The surface this nanobody covers is formed by two helices and the neighbouring edge of a β-sheet on its target, a RelE/StbE family addiction module toxin from Bacillota. It mixes exposed hydrophobic side chains with polar and charged ones. All structures here are computed rather than measured, and every verdict on binding is a prediction drawn from the modelled interface.

Target sequence: MKYKIRINPMAIADVQEIKTYIAEDNPEAAIQMGAVIYSKIENLADFPEMGVSLGAKINLKTDYRFLVCGAYLVFYKIEGEFVSVYRILNGARDYLTVLFSEESSEN

Starting nanobody: QVQLQESGGGLVQPGGSLRLSCAASGFIFDGYYMSWVRQAPGEGREWVSYISMTIRSTYYADSVKGRFTIARDNVKNTLYLLMDSLKSDDTAVYYCARADGYAGGPGFREEDYVWGQGTQVTVSS

Co-folded model of the target and the binder:
């Protein structure tokens, strides 16, 4: 079954921020990184479970999965017939705070 | 503001060719699937083609396969439709449409898309 990909506008903005950062030193590399990130996202239509389960990795109940793309992590969920990409963040940053900070949840 | 502006339509004889263009602005173009949709007089809209962010995933309606080619330029924020071997059945208003990161096709609702103004293509001997 081929999944439908939807990308949160925040994740699209994340890619633009990544490209802007890289372009300060190398505009061609920035274009290439954007293409690589979107190419890996497009593969999820055929292989939605290819990413790593975040819940299993950090022993927390969450439906997030992620792809690794160089220094960056593509956070997504499988939601019915959709693969929903939420954020695209540097793996060396505190991405857990970013992913969960907008919820009023008590952990 | 999100804007999609089509151009390149016109009157052409059967067997002729046209290239349609869609200039996009007001959004991050390379993050979206882009579509061409046509509407013949008195008919509903027909999804002609769509293309993914990286061009790796494309769709063509059976009625246009082998004759039409969709392309995009993410640097110039422009979507293209190259139409060859045109037939009278291709006469329609052609619309550029932005999907919310999702490929358009049969069963999708018009309200889920941002639409251009359209460009008329008329194939007549």

Numbering runs sequentially along each chain, not by an antibody scheme. In the starting CDR1, Ile28 lies against target Ile12 and Gln16, Tyr32 rests on target Ile12, and Asp30 forms a salt bridge with target Lys19. In CDR2, Ser52, Met53 and Thr54 gather around target Glu42, while Arg56 reaches target Ser39 and Asn43. Each round makes substitutions in the parent, meaning the best design so far, and is judged against it.

Round 1 makes Thr54→Ile in CDR2. The threonine lies against target Tyr38, Ser39 and Glu42, and hydrogen bonds to the glutamate through both backbone and side chain. Against the parent, predicted binding is weaker. The variant has no reliable placement on the target, but isoleucine keeps the β-branch and lacks the hydroxyl, so the missing hydrogen bond is a reasonable suspect. Thr54 stays.

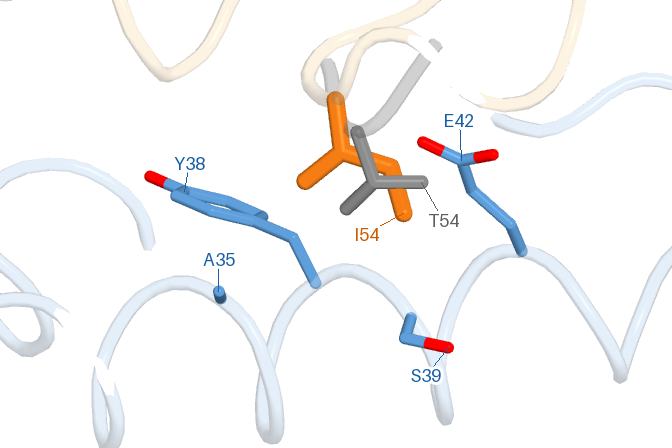
Thr54→Ile beside target Tyr38, Ser39 and Glu42, with the old side chain gray, the new one orange and target residues blue. The close-ups each come from a single predicted structure, whose polar contacts are dashed; the text counts only contacts that most of the models share.

Round 2 makes Gly101→Tyr in CDR3, where the glycine has no lasting contact with the target. What happens to predicted binding is that it goes down. The complex is too uncertain to yield contacts. The loop may need glycine's flexibility or lack room for a ring, and the parent is retained.

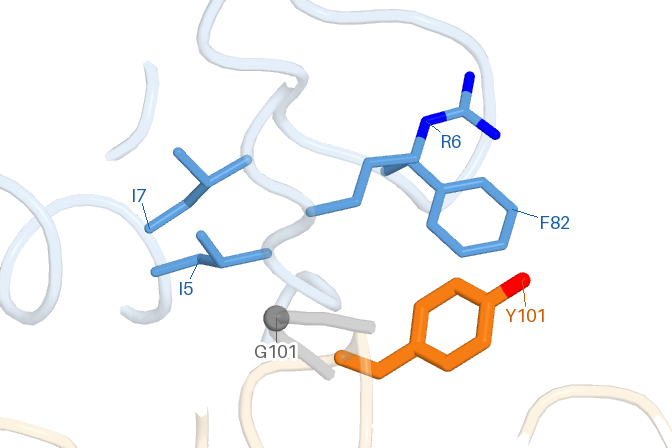
Gly101→Tyr near target Ile5, Arg6, Ile7 and Phe82.

Round 3 changes the next residue, Tyr102→Trp. The tyrosine also makes no consistent contact. With tryptophan, the nanobody is predicted to bind more tightly. The indole settles against target Arg6, Ile7, Asn8, Ser84 and Tyr86, a patch formed mostly by strands. Its broader face probably spans a surface that the smaller phenol cannot engage steadily. Trp102 is carried forward in the new parent.

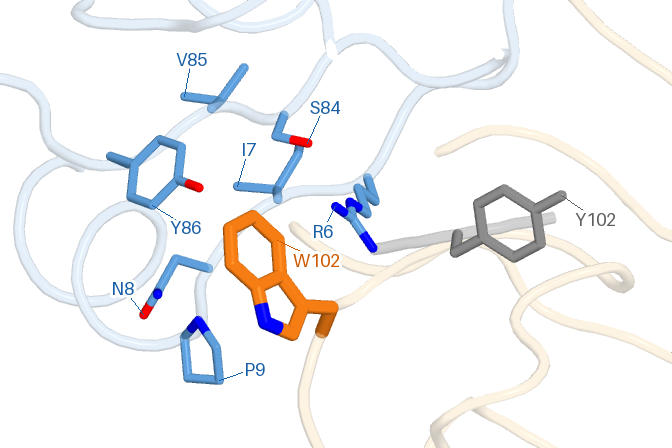
Tyr102→Trp with target Arg6, Ile7, Asn8, Ser84 and Tyr86.

Round 4 pairs Gly31→Asn with Tyr33→Asn in CDR1. The glycine grazes target Ile7, Ile12 and Tyr38, and the tyrosine just reaches target Ile5. Relative to the parent, modelled binding is far weaker, and no dependable binding geometry emerges. Both substitutions put polar amides near hydrophobic groups, which could be costly, but their effects cannot be separated. Neither is kept.

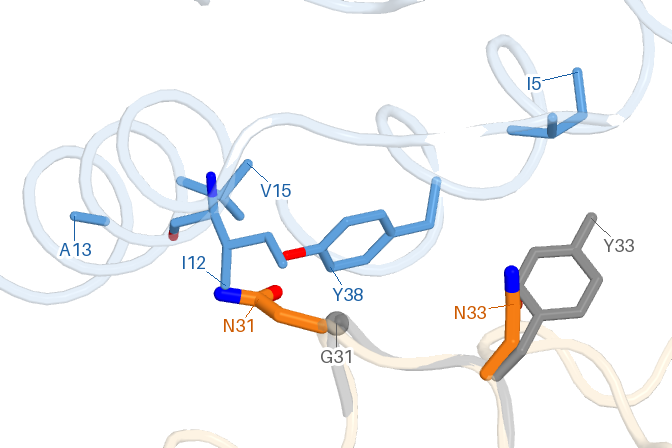
Gly31→Asn and Tyr33→Asn, overlaid on the parent complex near target Ile5, Ile12 and Tyr38.

Round 5 combines Gly31→Val with Ser52→Tyr. Gly31 sits lightly against the same hydrophobic cluster, while Ser52 in CDR2 hydrogen bonds to target Glu42. Predicted binding goes down sharply, and the pair is dropped. The nanobody's position becomes uncertain. Two small residues close to the target have been enlarged, so crowding at either is plausible, as is loss of the serine's hydrogen bond.

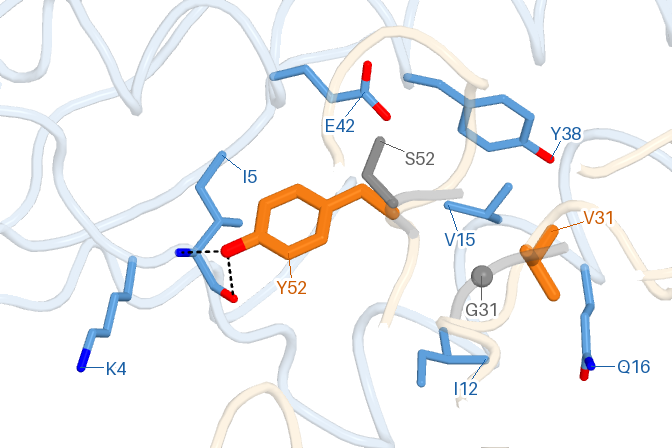
Gly31→Val and Ser52→Tyr with target Ile12, Gln16, Tyr38 and Glu42.

Round 6 makes Thr54→Leu and Arg56→Asp in CDR2. In this parent the threonine touches target Tyr38 and bonds to Glu42, while the arginine hydrogen bonds to target Ser39 and Asn43 and forms a salt bridge with Glu42. With these substitutions, the nanobody is expected to bind much less tightly. There is no trustworthy structure to inspect, but removing donors and bringing a negative charge toward a glutamate is likely to be unfavorable. The parent stands.

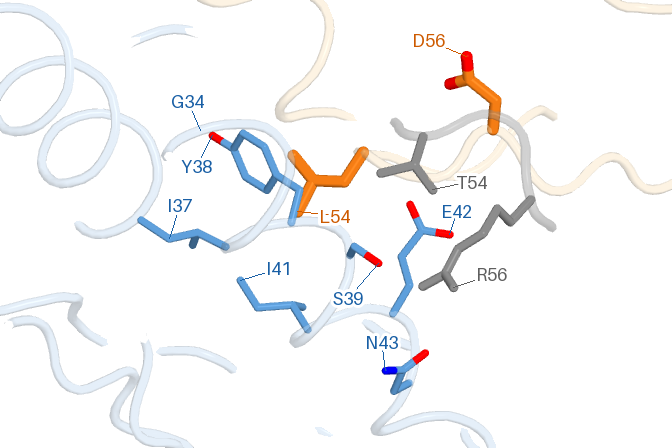
Thr54→Leu and Arg56→Asp, overlaid on the parent complex near target Tyr38, Ser39, Glu42 and Asn43.

Round 7 makes Tyr33→Leu alone, replacing the CDR1 ring that brushes target Ile5. Compared with the parent, predicted binding is weaker. Leucine finds no regular partner on the target. So faint a lost contact hardly explains the result, and the ring may also help support the nanobody's own loops. Tyr33 remains.

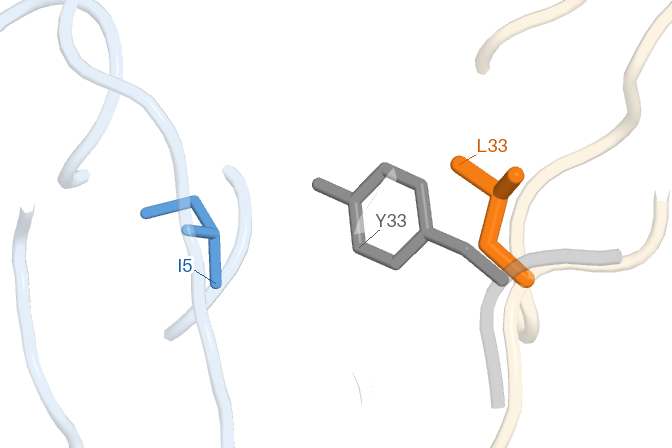
Tyr33→Leu beside target Ile5.

Round 8 joins Tyr32→Ile in CDR1 to Gly105→Phe in CDR3. The tyrosine rests on target Ile12, and the glycine skims target Ile5. Computed binding falls steeply. Ile32 loses the tyrosine's contact, and Phe105, for all its bulk, still only skims the target. Elsewhere, binder Ala103 comes against target Ile12, and binder Thr54 loses its backbone hydrogen bond to target Glu42. This suggests a shift across the interface, attributable to either substitution or both, and the variant is set aside.

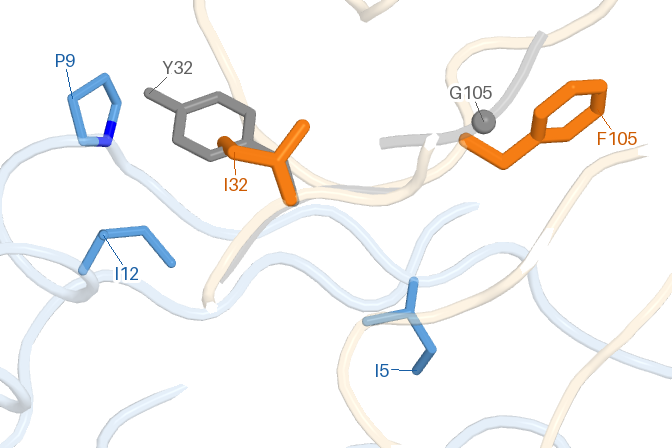
Tyr32→Ile and Gly105→Phe with target Ile5, Pro9 and Ile12.

Round 9 makes Met53→Phe and Thr54→Leu. Both original CDR2 residues lie against target Tyr38 and Glu42, with the threonine also hydrogen bonding to the glutamate. With this pair, the nanobody is predicted to bind less tightly. Phe53 keeps the methionine's contacts, reaches target Ile7 and makes a backbone hydrogen bond to Glu42. Leu54 meets target Ala35, Tyr38 and Ser39 but leaves the glutamate, and binder Arg56 loses its packing against target Ser39. The added hydrophobic contact apparently does not repay the threonine's hydrogen bonds, in keeping with round 1. The parent is unchanged.

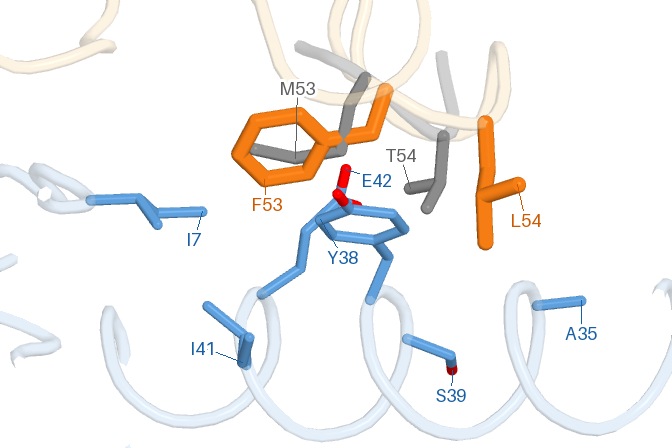
Met53→Phe and Thr54→Leu with target Ile7, Ala35, Tyr38, Ser39 and Glu42.

Round 10 pairs Gly31→Lys with Pro106→Asn. Gly31 lies just within reach of target Ile7, Ile12 and Tyr38, whereas the CDR3 proline has no stable contact. Against the parent, predicted binding is far weaker, with no well-defined complex. A long, charged side chain may fit poorly in that hydrophobic corner, though losing the proline could also loosen CDR3. Both are discarded.

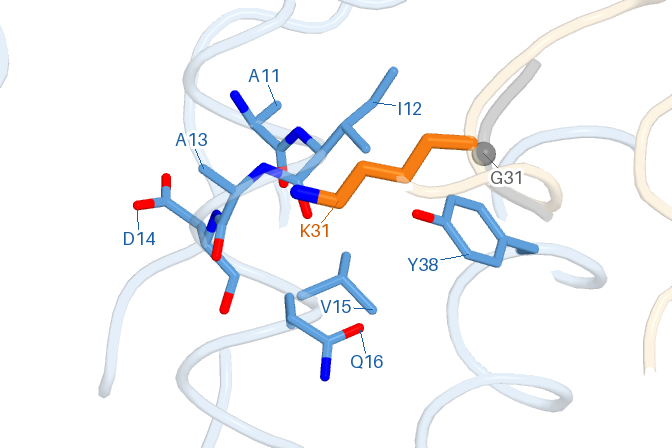
Gly31→Lys, overlaid on the parent complex near target Ile12, Val15, Gln16 and Tyr38.

Round 11 makes Gly31→Gln by itself, at the same close approach to target Ile7, Ile12 and Tyr38. What happens to modelled binding is that it drops a long way, and again the nanobody cannot be placed with confidence. This time position 31 alone is responsible. Its light contacts probably mark a spot with no room for a side chain, or a backbone conformation that needs glycine. Either would fit the asparagine, valine and lysine variants too. Gly31 stays.

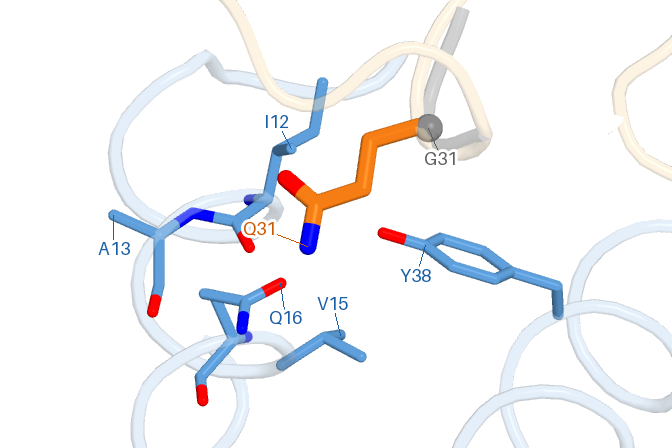
Gly31→Gln, overlaid on the parent complex near target Ile12, Ala13, Gln16 and Tyr38.

Round 12 makes Trp102→Gln, replacing the indole that covers target Arg6, Ile7, Asn8, Ser84 and Tyr86. With glutamine, the nanobody is expected to bind far less tightly. No reliable arrangement of the two proteins results. Glutamine can donate a hydrogen bond as tryptophan can, so the broad nonpolar face is probably what is missed. The parent keeps Trp102.

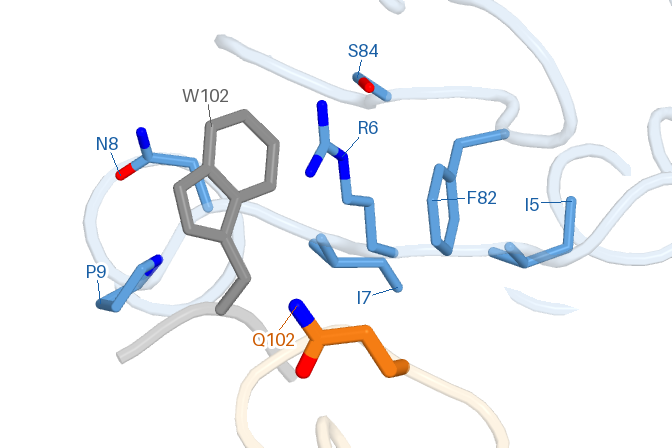
Trp102→Gln, overlaid on the parent complex near target Arg6, Ile7, Asn8 and Ser84.

Round 13 introduces Gly31→Trp and Phe108→Trp. The glycine grazes target Ile7, Ile12 and Tyr38, and Phe108 in CDR3 has no persistent target contact. Beside the parent, computed binding is much weaker, and the binding mode is unresolved. Given round 11, a bulky residue at 31 could account for this, so we learn little about tryptophan at 108. Neither goes forward.

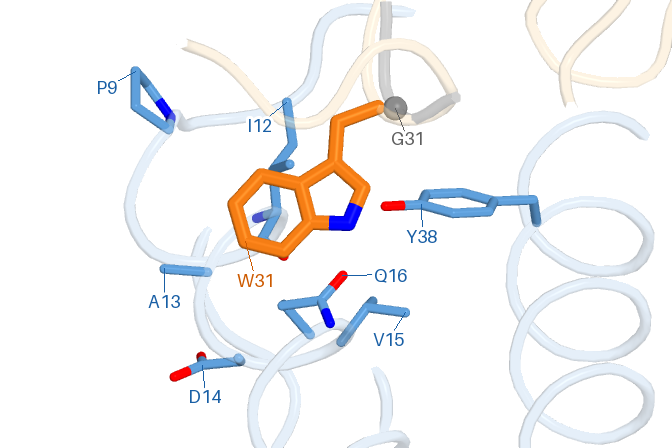
Gly31→Trp, overlaid on the parent complex near target Pro9, Ile12, Gln16 and Tyr38.

Round 14 combines Met53→Pro with Trp102→Tyr. The methionine leans on target Tyr38 and Glu42, and the tryptophan covers the strand patch. Predicted binding goes down heavily, leaving no convincing complex. Returning to tyrosine undoes round 3, and the greater size of this change suggests that proline adds a cost, perhaps by constraining CDR2 and removing a backbone NH near target Glu42. The parent is retained.

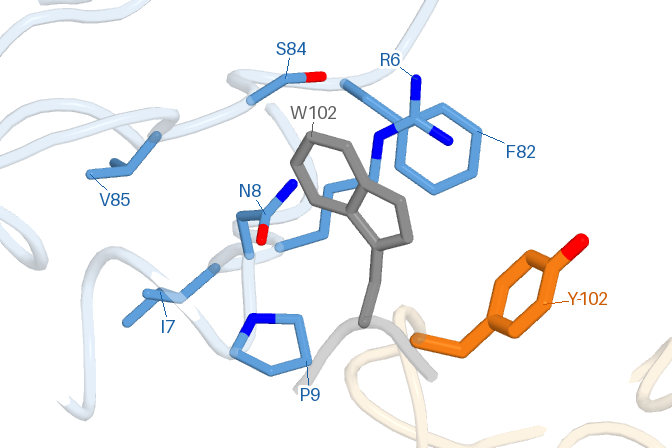
Trp102→Tyr, overlaid on the parent complex near target Arg6, Ile7, Asn8 and Ser84.

Round 15 makes Phe108→Gln, at a CDR3 position with no steady hold on the target. With glutamine, the nanobody is predicted to bind more tightly. Gln108 has no steady contact either, and binder Arg56 loses its packing against target Ser39, so the contacts do not explain the gain. A polar residue may simply suit this part of the loop. Gln108 joins Trp102 in the parent.

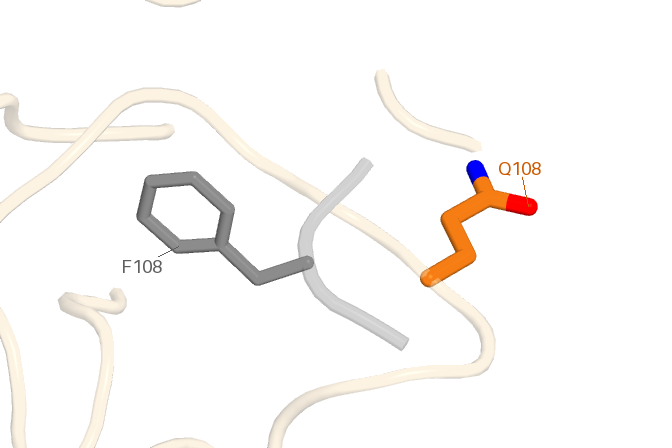
Phe108→Gln, with no target residue near enough to be drawn.

Round 16 makes Ile28→Pro in CDR1 and Ile55→Ala in CDR2. Ile28 lies against target Ile12 and Gln16, while Ile55 has no regular partner. Against the parent, predicted binding is stronger. Pro28 keeps the same contacts, and Ala55 gains none. Nearby, binder Met53 recovers a backbone hydrogen bond to target Glu42, and binder Thr54 again meets target Ser39. Proline may stiffen CDR1, or alanine may let CDR2 settle closer, but neither is tested alone. Both are carried forward.

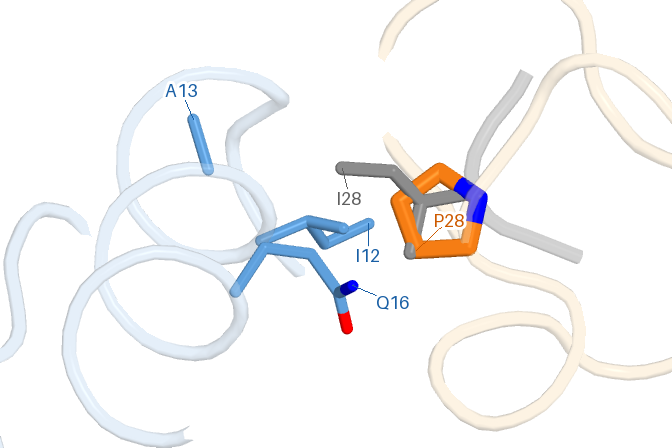
Ile28→Pro beside target Ile12, Ala13 and Gln16.

Round 17 pairs Arg56→Asn with Trp102→Lys. The arginine now lies along target Glu42 and Asn43, hydrogen bonding to Asn43 and the backbone of Ser39, and the tryptophan still covers the strand patch. Modelled binding goes down sharply. Asn56 only brushes target Ser39 and Glu42, and Lys102 makes glancing contact with target Arg6, Ile7, Asn8 and Phe82. Binder Ser52 gains packing against target Glu42, but a main-chain hydrogen bond between binder Ala103 and target Ile7 disappears. Asparagine seems too short and lysine a poor stand-in for a flat ring, though their shares are unknown. The parent stands.

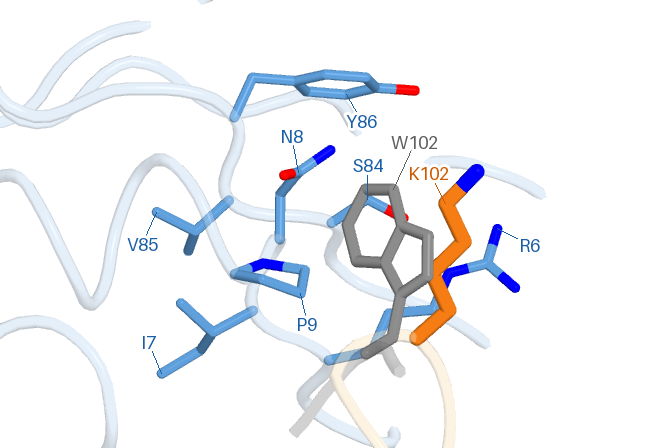
Trp102→Lys with target Arg6, Ile7, Asn8, Ser84 and Tyr86.

Round 18 makes Asp30→Phe, at the CDR1 residue that forms the salt bridge with target Lys19. With phenylalanine, the nanobody is expected to bind less tightly. The ring lies instead against target Gly34, Ala35 and Tyr38. That new packing seems to be worth less than the charge pair it replaces, and Asp30 stays.

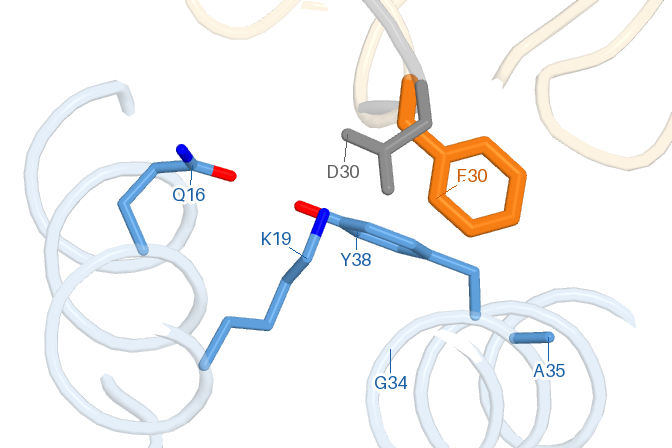
Asp30→Phe with target Lys19, Gly34, Ala35 and Tyr38.

Round 19 makes Trp102→Asn, again exchanging the ring that spans target Arg6, Ile7, Asn8, Ser84 and Tyr86. Compared with the parent, predicted binding is far weaker. Asparagine holds on to target Arg6 alone. As with glutamine, a small polar side chain probably cannot cover enough of the sheet, and the substitution is not kept.

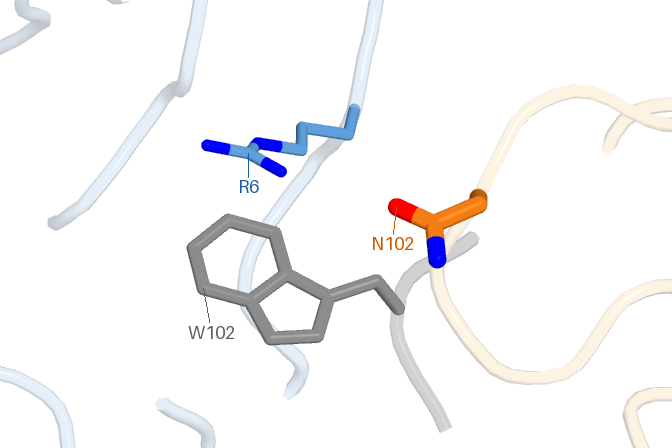
Trp102→Asn beside target Arg6.

The best design overall is the parent from round 16, carrying Ile28→Pro, Ile55→Ala, Tyr102→Trp and Phe108→Gln. It is predicted to bind far more strongly than the starting nanobody.

Final sequence: QVQLQESGGGLVQPGGSLRLSCAASGFPFDGYYMSWVRQAPGEGREWVSYISMTARSTYYADSVKGRFTIARDNVKNTLYLLMDSLKSDDTAVYYCARADGWAGGPGQREEDYVWGQGTQVTVSS

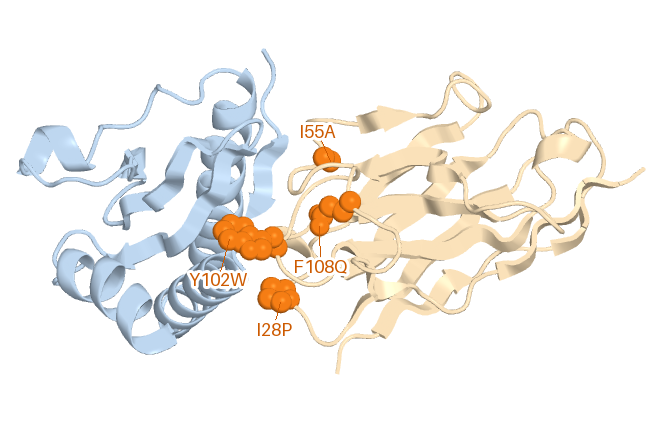
The whole final complex, with the target pale blue, the nanobody pale orange and side chains that differ from the start shown as orange spheres.

For this target, the predictions favor a binder that engages the sheet and both helices together. On the sheet, they favor a large aromatic at binder position 102: tryptophan outranks tyrosine and far outranks glutamine or asparagine. Next to it, the backbone of binder Ala103 pairs with that of target Ile7. Around target Glu42, they favor small hydrogen bond donors at binder positions 52 and 54, here serine and threonine. Binder Met53 supplies nonpolar contact with target Ile7 and Tyr38, and the long side chain of binder Arg56 reaches target Ser39 and Asn43.

On the other helix, the preferred design sets Pro28 and Tyr32 against target Ile12, an aspartate at 30 opposite target Lys19, and glycine at 31. Positions with little direct contact matter as well, since the predictions prefer binder Tyr33 to leucine, Gly101 to tyrosine and Gln108 to phenylalanine. Pro28 and Ala55 are supported only as a pair.

The predictions argue against adding a side chain at binder position 31, putting a smaller polar residue at 102, or trading the polar interactions of Asp30 and Thr54 for hydrophobic bulk. Replacing binder Tyr32, Ser52, Met53 or Arg56 also looks unfavorable, though that evidence comes only from paired substitutions.